A tyrosine on a loop of the target, a bacterial DUF2779 domain-containing protein, lay against the third helix of a 74-residue minibinder. Elsewhere in the site, the target offered a phenylalanine, arginines and a stretch of loop backbone. Every structure and binding outcome described here came from computation, not from experiment.

Target sequence: MPIDYSLTDKQWNQVEGVQENKERFDPESIKEFFESWEFPLYFFDFETVQPSVPIYDGSRPYEQLPFQYSLHILLEPDGEVEHHEFLADPSAGDPRPALVTQMLADLGTEGSIVTYFMSFETGRISELANAFPGYSRALLALNERVVDLIVPFQNHWCYKPEMNGSASIKSVLPAMTDLSYDDLEIQEGKTASETWLALAEDRYSGDAKAQMEALKNYCEMDTWAMVVLYRTLKDQVL

Starting binder: QLTVYLTEEQKKRYVEQARKIFLDEYGNPGDEAFAGMAPELFHRVVAQNLPELSPDEKWQAFVQVMDYYVKITQ

Predicted structure:
């Protein structure tokens, strides 16, 4: 590929970072970004399944169906963090109605909703709004509050060689903090999705209760990781 | 019953177009992020390349791209 005229600013930043293998830190850009956020902060993450063969009435092949979320809430800048969660009972049918109802109650109407790679969450919320017209206005209003914690890492406002040119949370978290996914039984979203789907299709033969706990621990780690990353960055740019 | 049949070359091309769109819009947020966005990107690519298809036919085409993508990423 010709290097000089087909790359975006984000692509150029990634190429330069990997080629030079250097740390980068732009505290003023990070500070300005965080100043646009409004408290309370809702650190939020979905898990979805996408069955190739529909298993619920009205769903279509490969439709993404949220079955779990984790939420950490920070009411004020140096305050304590509350944890809330939803994990659908795999035997109870379509997970979406109960998830939508609880999610709207948990997220309220004010404050920024913090995600990591926001297009995933906003896409799922838009799909839910389409599937549940009675909640559509409330669901779409959530998307107006979403902010993306990937931005400092994606723009290389904070970059370390240990990230290996990746802005994924799995690369960023251990480079920035003492946390990692290494001690979890479930360590990836694909594994979480496959586990829950196997339970929902009644084809899991192991310890289902232990797997439900593993799903909770994984999803909780995704939002806790964002809290820790946020605090780590915030402390460096104040 | 299917009313749309994509060639293997179309499926490959549409996955490649989706990856290019992803790289251009998001840089490198990682393979897991691409996998999560793949359905949306494949829907976009199908609509861009085959605008004359009905909504149901576009979904059929999307399924064929997804089947191909799942196969090549196993």
């Amino acid at each position: 590929m010709p290097i000089d005229y087909s790359l975006t600013d984000k692509q150029w930043n990634q190429v330069e970072g990997v080629q030079e293998n250097k740390e980068r830190f732009d505290p003023e850009s990070i500070k300005e970004f965080f100043e646009s956020w409004e408290f309370p902060l809702y650190f939020f993450d979905f898990e979805t399944v996408q069955p190739s063969v529909p298993i619920y009435d009205g769903s279509r092949p490969y439709e993404q169906l949220p079955f779990q979320y984790s939420l950490h809430i920070l009411l004020e800048p140096d305050g304590e963090v509350e944890h809330h969660e939803f994990l659908a009972d795999p035997s109870a049918g379509d997970p979406r109605p109960a998830l939508v109802t609880q999610m709207l109650a948990d997220l309220g109407t004010e404050g920024s909703i913090v995600t990591y790679f926001m297009s995933f969450e906003t896409g799922r919320i838009s799909e839910l709004a389409n599937a549940f017209p009675g909640y559509s206005r409330a669901l779409l209003a959530l998307n107006e509050r979403v902010v993306d914690l990937i931005v400092p890492f994606q723009n290389h406002w904070c970059y370390k060689p240990e990230m290996n040119g990746s802005a994924s949370i799995k690369s960023v978290l251990p480079a920035m903090t003492d946390l990692s996914y290494d001690d979890l039984e479930i360590q990836e979203g694909k594994t979480a999705s496959e586990t829950w789907l196997a339970l929902a299709e009644d084809r899991y033969s192991g310890d289902a209760k232990a797997q439900m706990e593993a799903l909770k621990n994984y999803c909780e780690m995704d939002t806790w990781a964002m809290v820790v990353l946020y605090r780590t960055l915030k402390d460096q740019v104040l | 019953q299917l009313t749309v049949y994509l060639t293997e070359e179309q499926k490959k091309r549409y996955v490649e177009q989706a990856r290019k769109i992803f790289l251009d819009e998001y840089g490198n947020p990682g393979d897991e992020a691409f996998a999560g966005m793949a359905p949306e990107l494949f829907h976009r690519v199908v609509a861009q390349n085959l605008p004359e298809l009905s909504p149901d036919e576009k979904w059929q085409a999307f399924v064929q791209v997804m089947d191909y993508y799942v196969k090549i990423t196993q």

That tyrosine, target Tyr62, was surrounded by binder Phe62, Val63, Met66, Asp67 and Val70. The binder's first two helices and their connecting loop gathered around target Phe117. The starting design served as the current lead until a substitution improved on it.

Round 1 changed Asp67 to Lys in the binder's third helix, for a large predicted loss. The aspartate had rested against target Tyr62 and hydrogen-bonded to it, whereas the lysine variant could not be placed reliably. A long, positive side chain probably could not replace a short hydrogen-bond acceptor.

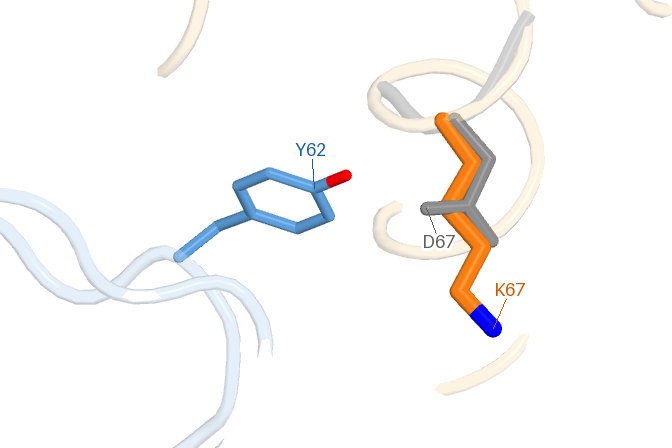
Asp67 to Lys, overlaid on the earlier pose, with the old side chain gray, the new one orange and target Tyr62 blue. Dashes in these pictures mark polar contacts in a single prediction; only those that persist from model to model count as bonds in the text.

In round 2, Phe62 to Thr in the same helix was predicted to weaken binding. The phenylalanine had leaned on target Tyr62, but threonine found no consistent partner, presumably for lack of reach. Binder Pro39 also lost its contact with target Gln64, and binder Trp59 its hydrogen bond to the backbone of target Pro61.

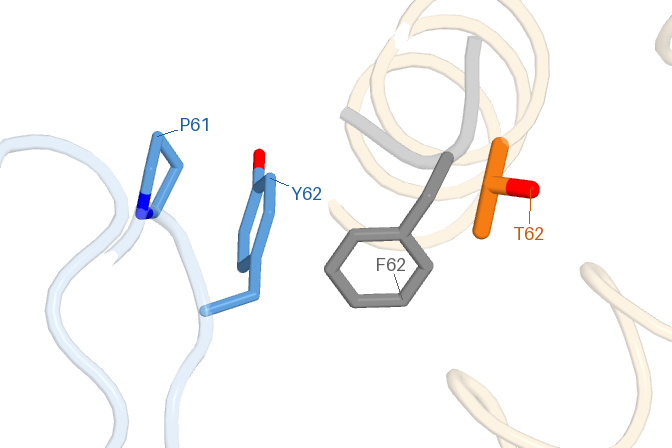
Binder Phe62 to Thr, with target Pro61 and Tyr62.

Round 3, Glu40 to Gln in the second helix, was predicted to impair binding severely. Glutamate had formed a salt bridge with target Arg124, despite the like charge of target Glu127 nearby. With glutamine, no dependable binding arrangement emerged. The two side chains are similar in size, which suggested that the charge mattered.

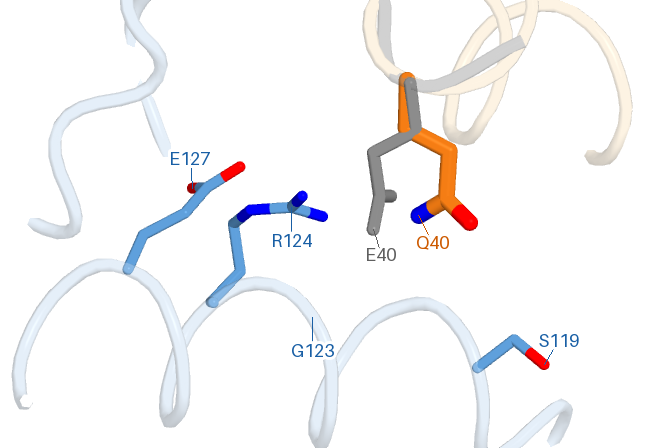
Glu40 to Gln, overlaid on the earlier pose, with target Ser119, Gly123, Arg124 and Glu127.

With Trp59 to Phe in the third helix, the round 4 variant was predicted to bind far worse. Tryptophan had lain against target Arg60 and donated a hydrogen bond to the backbone of target Pro61. Phenylalanine touched both residues but had no ring NH to donate. The binder shifted, losing the hydrogen bond from its Tyr26 to target Ser119 and the contact of its Val63 with target Pro61.

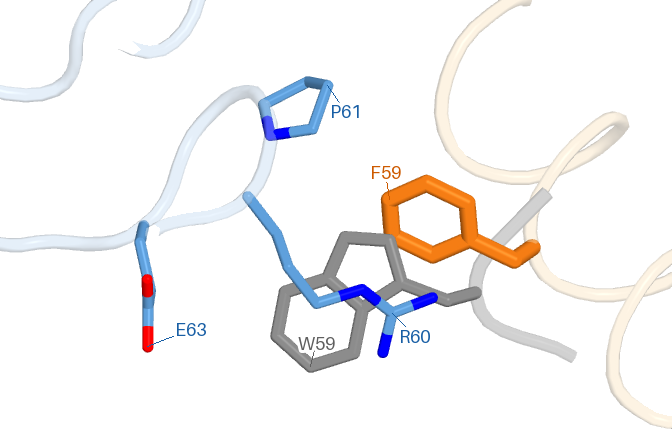
Trp59 to Phe, with target Arg60, Pro61 and Glu63.

Round 5 tried Met66 to Val, also in the third helix, and gave a large predicted loss. Methionine had pressed against target Tyr62, while the variant's position on the target was uncertain. Valine is shorter and less comfortable in a helix, and either property could have contributed.

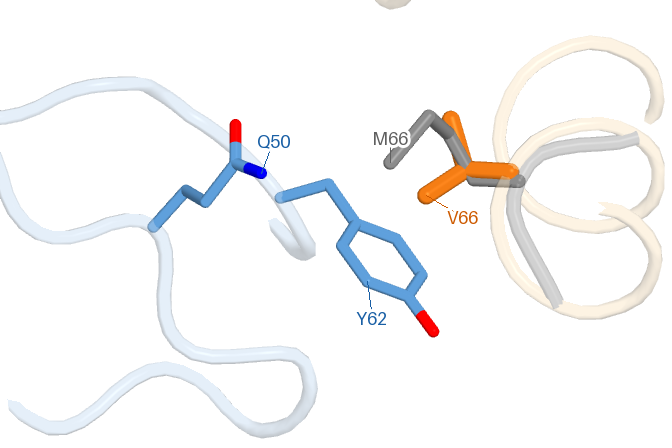
Met66 to Val, overlaid on the earlier pose, with target Gln50 and Tyr62.

In round 6, Gly30 to Asn in the loop after the first helix was predicted to impair binding. Both residues only grazed target Ser166 and Ser168. However, binder Asn28 lost its hydrogen bonds to the backbone of target Gly165 and Ala167, and binder Pro29 left target Phe117, although binder Trp59 gained contact with target Glu63. Glycine may have allowed a loop shape that asparagine disturbed.

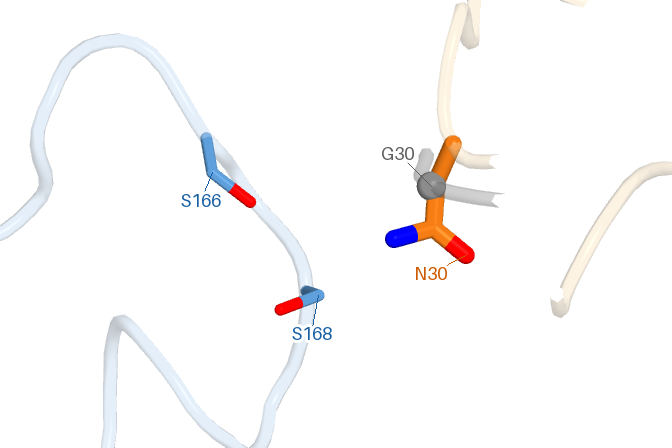
Gly30 to Asn, with target Ser166 and Ser168.

Asp67 to Thr, in round 7, was predicted to weaken binding greatly. In place of the aspartate's hydrogen bond and packing with target Tyr62, there was no trustworthy pose to inspect. Since neither lysine nor a small polar residue could stand in, the carboxylate itself seemed important.

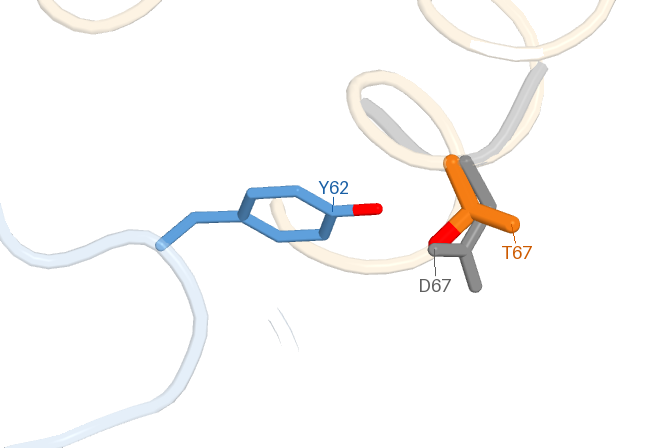
Asp67 to Thr, overlaid on the earlier pose, with target Tyr62.

Round 8 changed Tyr26 to Val in the first helix and produced a predicted gain. Tyrosine had contacted target Phe117 and Ser119, hydrogen-bonding to Ser119 and, through its backbone, to target Gln154. In a shifted pose, valine nestled against target Phe117, Ala167 and Ser168 and made a backbone-to-backbone hydrogen bond with Ala167. The smaller side chain may have let the helix settle against this target loop.

Binder Glu25 took over the bond to Gln154, while binder Pro39 and Glu40 reached target Gln50 and Ser119, respectively. In exchange, binder Phe22 left Phe117, and binder Asn28 lost its bonds to target Gly165 and Ala167. This variant became the current lead.

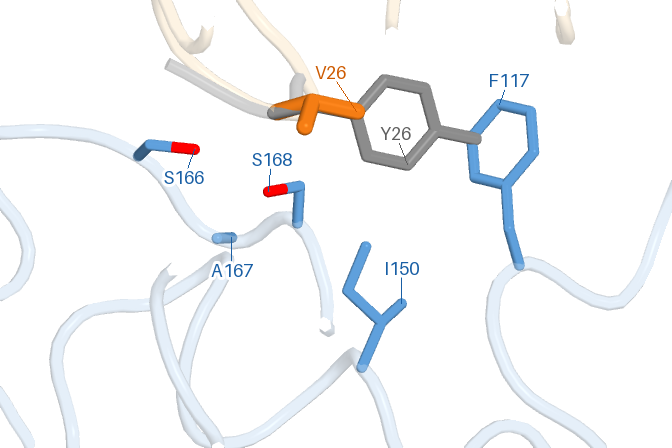
Tyr26 to Val, with the old binder overlaid on the new pose beside target Phe117, Ile150, Ser166, Ala167 and Ser168.

In round 9, Met37 to Glu in the second helix left predicted binding about the same. Both side chains lay against target Phe117, so the carbon stem of glutamate may have supplied enough nonpolar surface. The substitution was not kept.

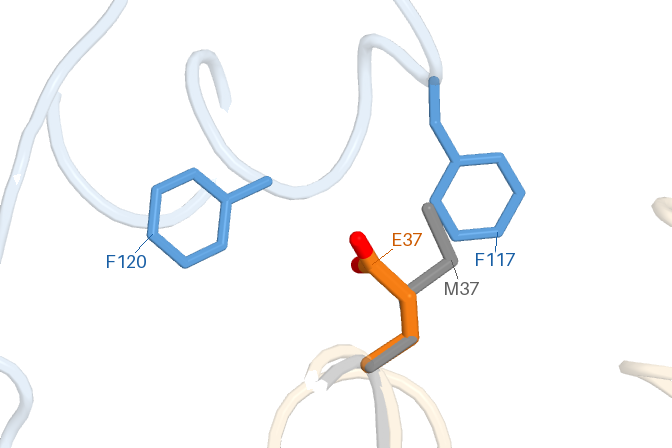
Met37 to Glu, with target Phe117 and Phe120.

Round 10 tested Val26 to Lys, which was predicted to bind worse than the current lead. Lysine still touched target Phe117 but traded valine's contacts with target Ala167 and Ser168 for the hydrogen bonds tyrosine had made with Ser119 and Gln154. The pose moved, bringing binder Phe22, Pro29 and Ala33 onto Phe117 and undoing the round 8 contacts of binder Glu25, Pro39 and Glu40. Both longer residues thus appeared to promote a less favorable seating.

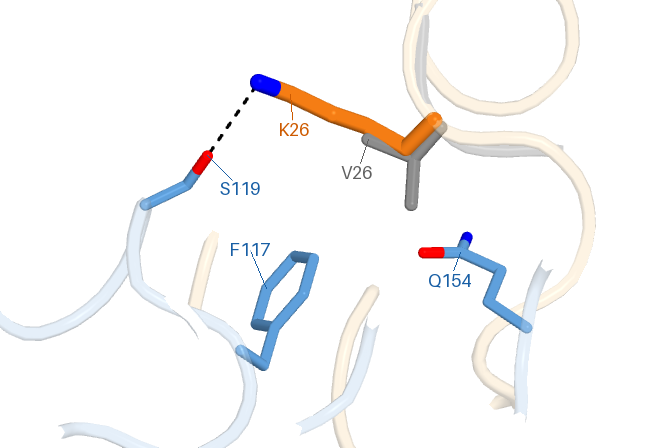
Val26 to Lys, with the old binder overlaid on the new pose beside target Phe117, Ser119 and Gln154.

Pro39 to Val in the second helix brought a large predicted loss in round 11. Proline had touched target Gln50, whereas valine met target Gln64, and binder Asp56 gained a salt bridge with target Arg60. These contacts did not explain the loss.

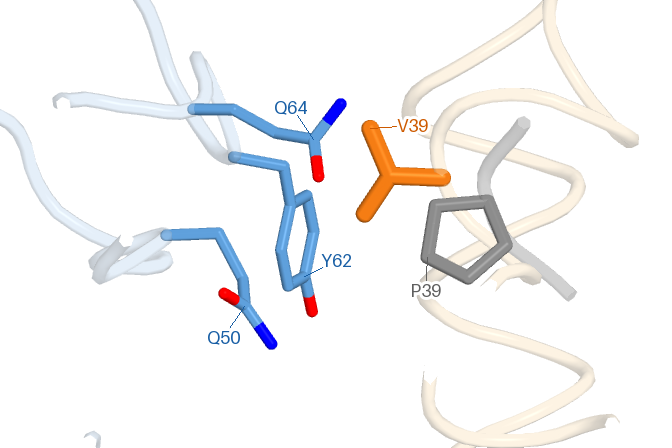
Pro39 to Val, with target Gln50, Tyr62 and Gln64.

Round 12, Trp59 to Glu, made no appreciable difference to predicted binding. Tryptophan had contacted target Arg60 and Glu63 and bonded to the Pro61 backbone; glutamate lay along Arg60 and formed a salt bridge with it. As the pose shifted, binder Val26 left target Ala167 and Ser168 and took the Gln154 bond from binder Glu25. Binder Phe22 and Asn28 regained target Phe117 and Gly165, respectively.

The salt bridge may have compensated in a way phenylalanine could not, though the two were tested on different leads. Trp59 stayed.

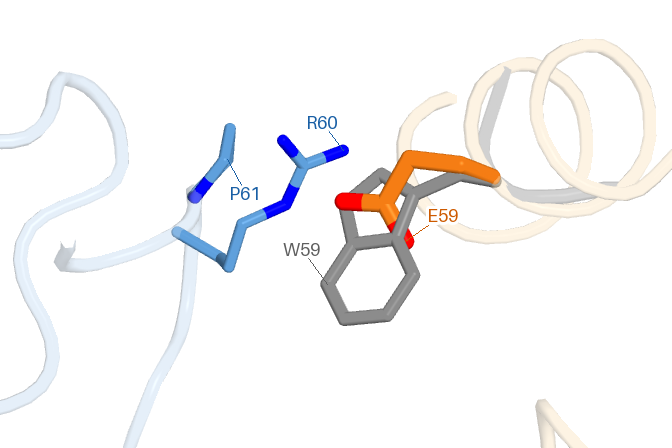
Trp59 to Glu, with the old binder overlaid on the new pose beside target Arg60 and Pro61.

In round 13, Pro29 to Ala in the binder loop was predicted to improve binding. Proline had sat against target Ser168, while alanine only brushed Ser166 and Ser168, so the contacts offered no clear reason. Removing the proline ring may have relaxed the loop. The variant, carrying Val26 and Ala29, became the current lead.

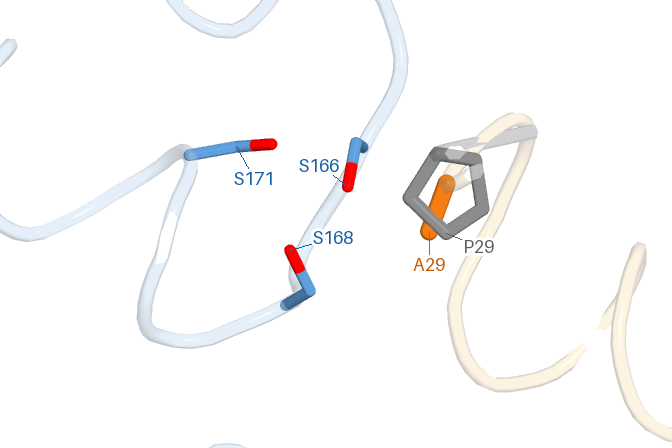
Pro29 to Ala, with target Ser166, Ser168 and Ser171.

Round 14 changed Glu25 to Gln in the first helix, with predicted binding essentially unchanged. The hydrogen bond to target Gln154 persisted, and another formed to target Lys10. Both used the binder's backbone, which may be why the side chain mattered little. The current lead retained Glu25.

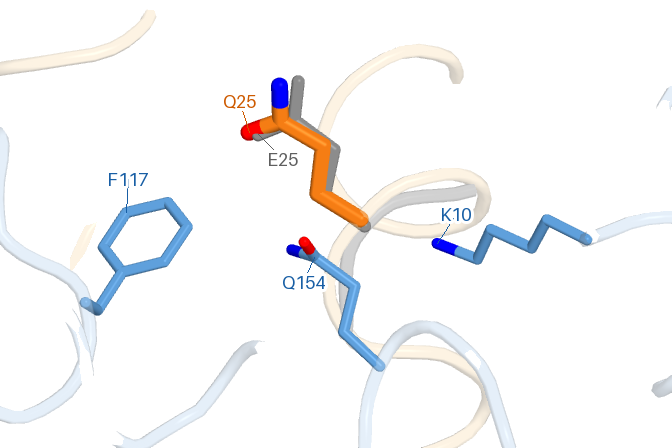
Glu25 to Gln, with target Lys10, Phe117 and Gln154.

Glu40 to Met, in round 15, was predicted to weaken binding sharply. Methionine kept the contact with target Ser119 and added target Phe117, but the salt bridge to target Arg124 was gone. So was a backbone hydrogen bond between binder Asn28 and target Gly165, present in the current lead. Nonpolar packing apparently could not make up for the charge pair.

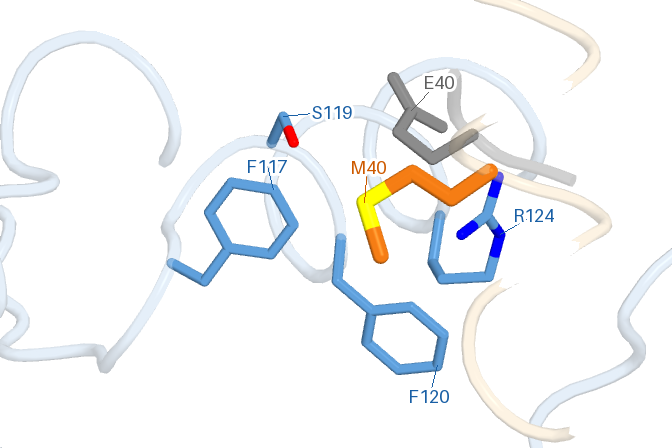
Glu40 to Met, with target Phe117, Ser119, Phe120 and Arg124.

Round 16 tried Glu40 to Arg, and the predicted loss was large. Arginine gave up the salt bridge and merely skimmed target Ser119, Thr122 and Gly123, while binder Pro39 lost target Gln50. Together with glutamine and methionine, it pointed to a need for negative charge opposite target Arg124.

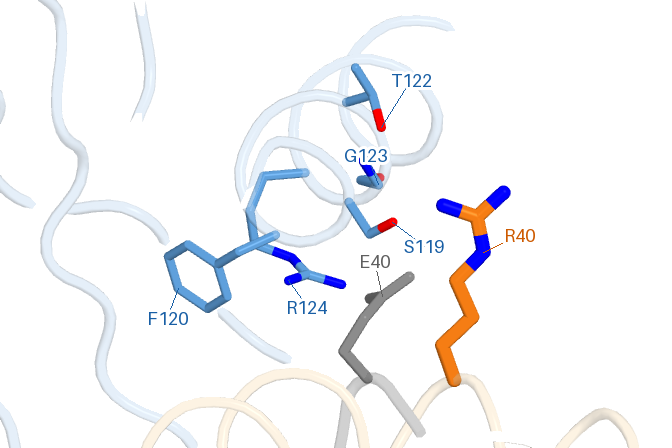
Glu40 to Arg, with target Ser119, Phe120, Thr122, Gly123 and Arg124.

In round 17, the binder with Phe62 to Arg was predicted to bind far worse. Packing against target Tyr62 gave way to a salt bridge with target Glu127, which put the new positive charge close to target Arg124. Repulsion may have contributed, but the feature shared with the threonine variant was the missing aromatic contact.

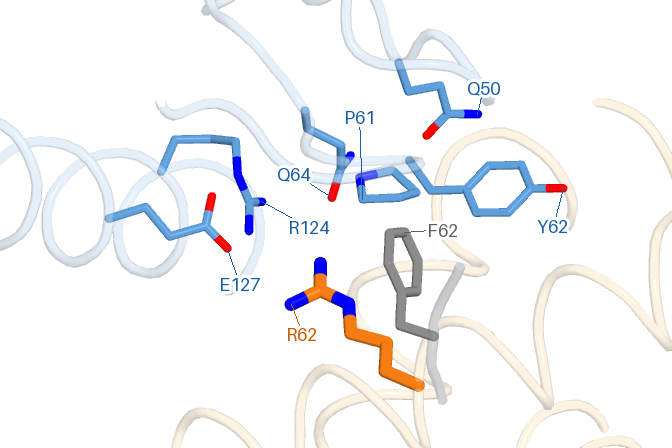
Binder Phe62 to Arg, with target Gln50, Pro61, Tyr62, Gln64, Arg124 and Glu127.

The best design overall carried Tyr26 to Val and Pro29 to Ala. It was predicted to bind far better than the start, and its interface was modelled with confidence.

Final binder: QLTVYLTEEQKKRYVEQARKIFLDEVGNAGDEAFAGMAPELFHRVVAQNLPELSPDEKWQAFVQVMDYYVKITQ

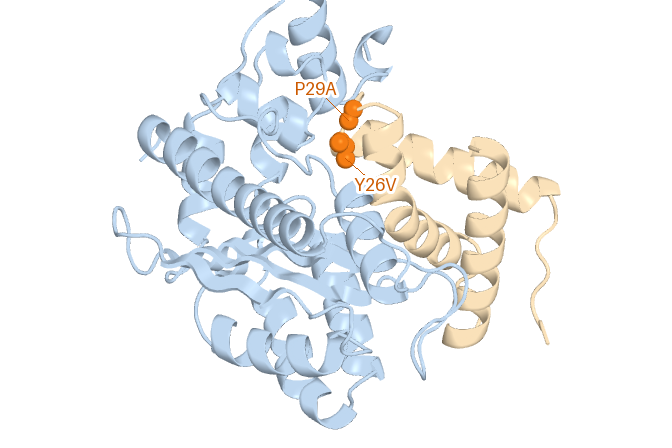
The final complex, with the target pale blue, the binder pale orange and the substituted side chains, Val26 and Ala29, as orange spheres.

The predictions favored a binder that enclosed target Tyr62 with aromatic Phe62, long nonpolar Met66 and hydrogen-bonding Asp67, and that set acidic Glu40 against target Arg124. At binder position 59, they preferred a side chain able both to pack against target Arg60 and to make a polar contact, as tryptophan and glutamate did. Near target Phe117 and the loop from Gly165 to Ser168, they favored compact Val26 in the binder, followed by Ala29 and Gly30.

Binder positions 25 and 37 each tolerated the one substitution tried. The changes to avoid, by these predictions, were removing the negative charge at 40 or 67, losing the ring at 62, and placing valine at 39 or 66, phenylalanine at 59, asparagine at 30 or a long side chain at 26.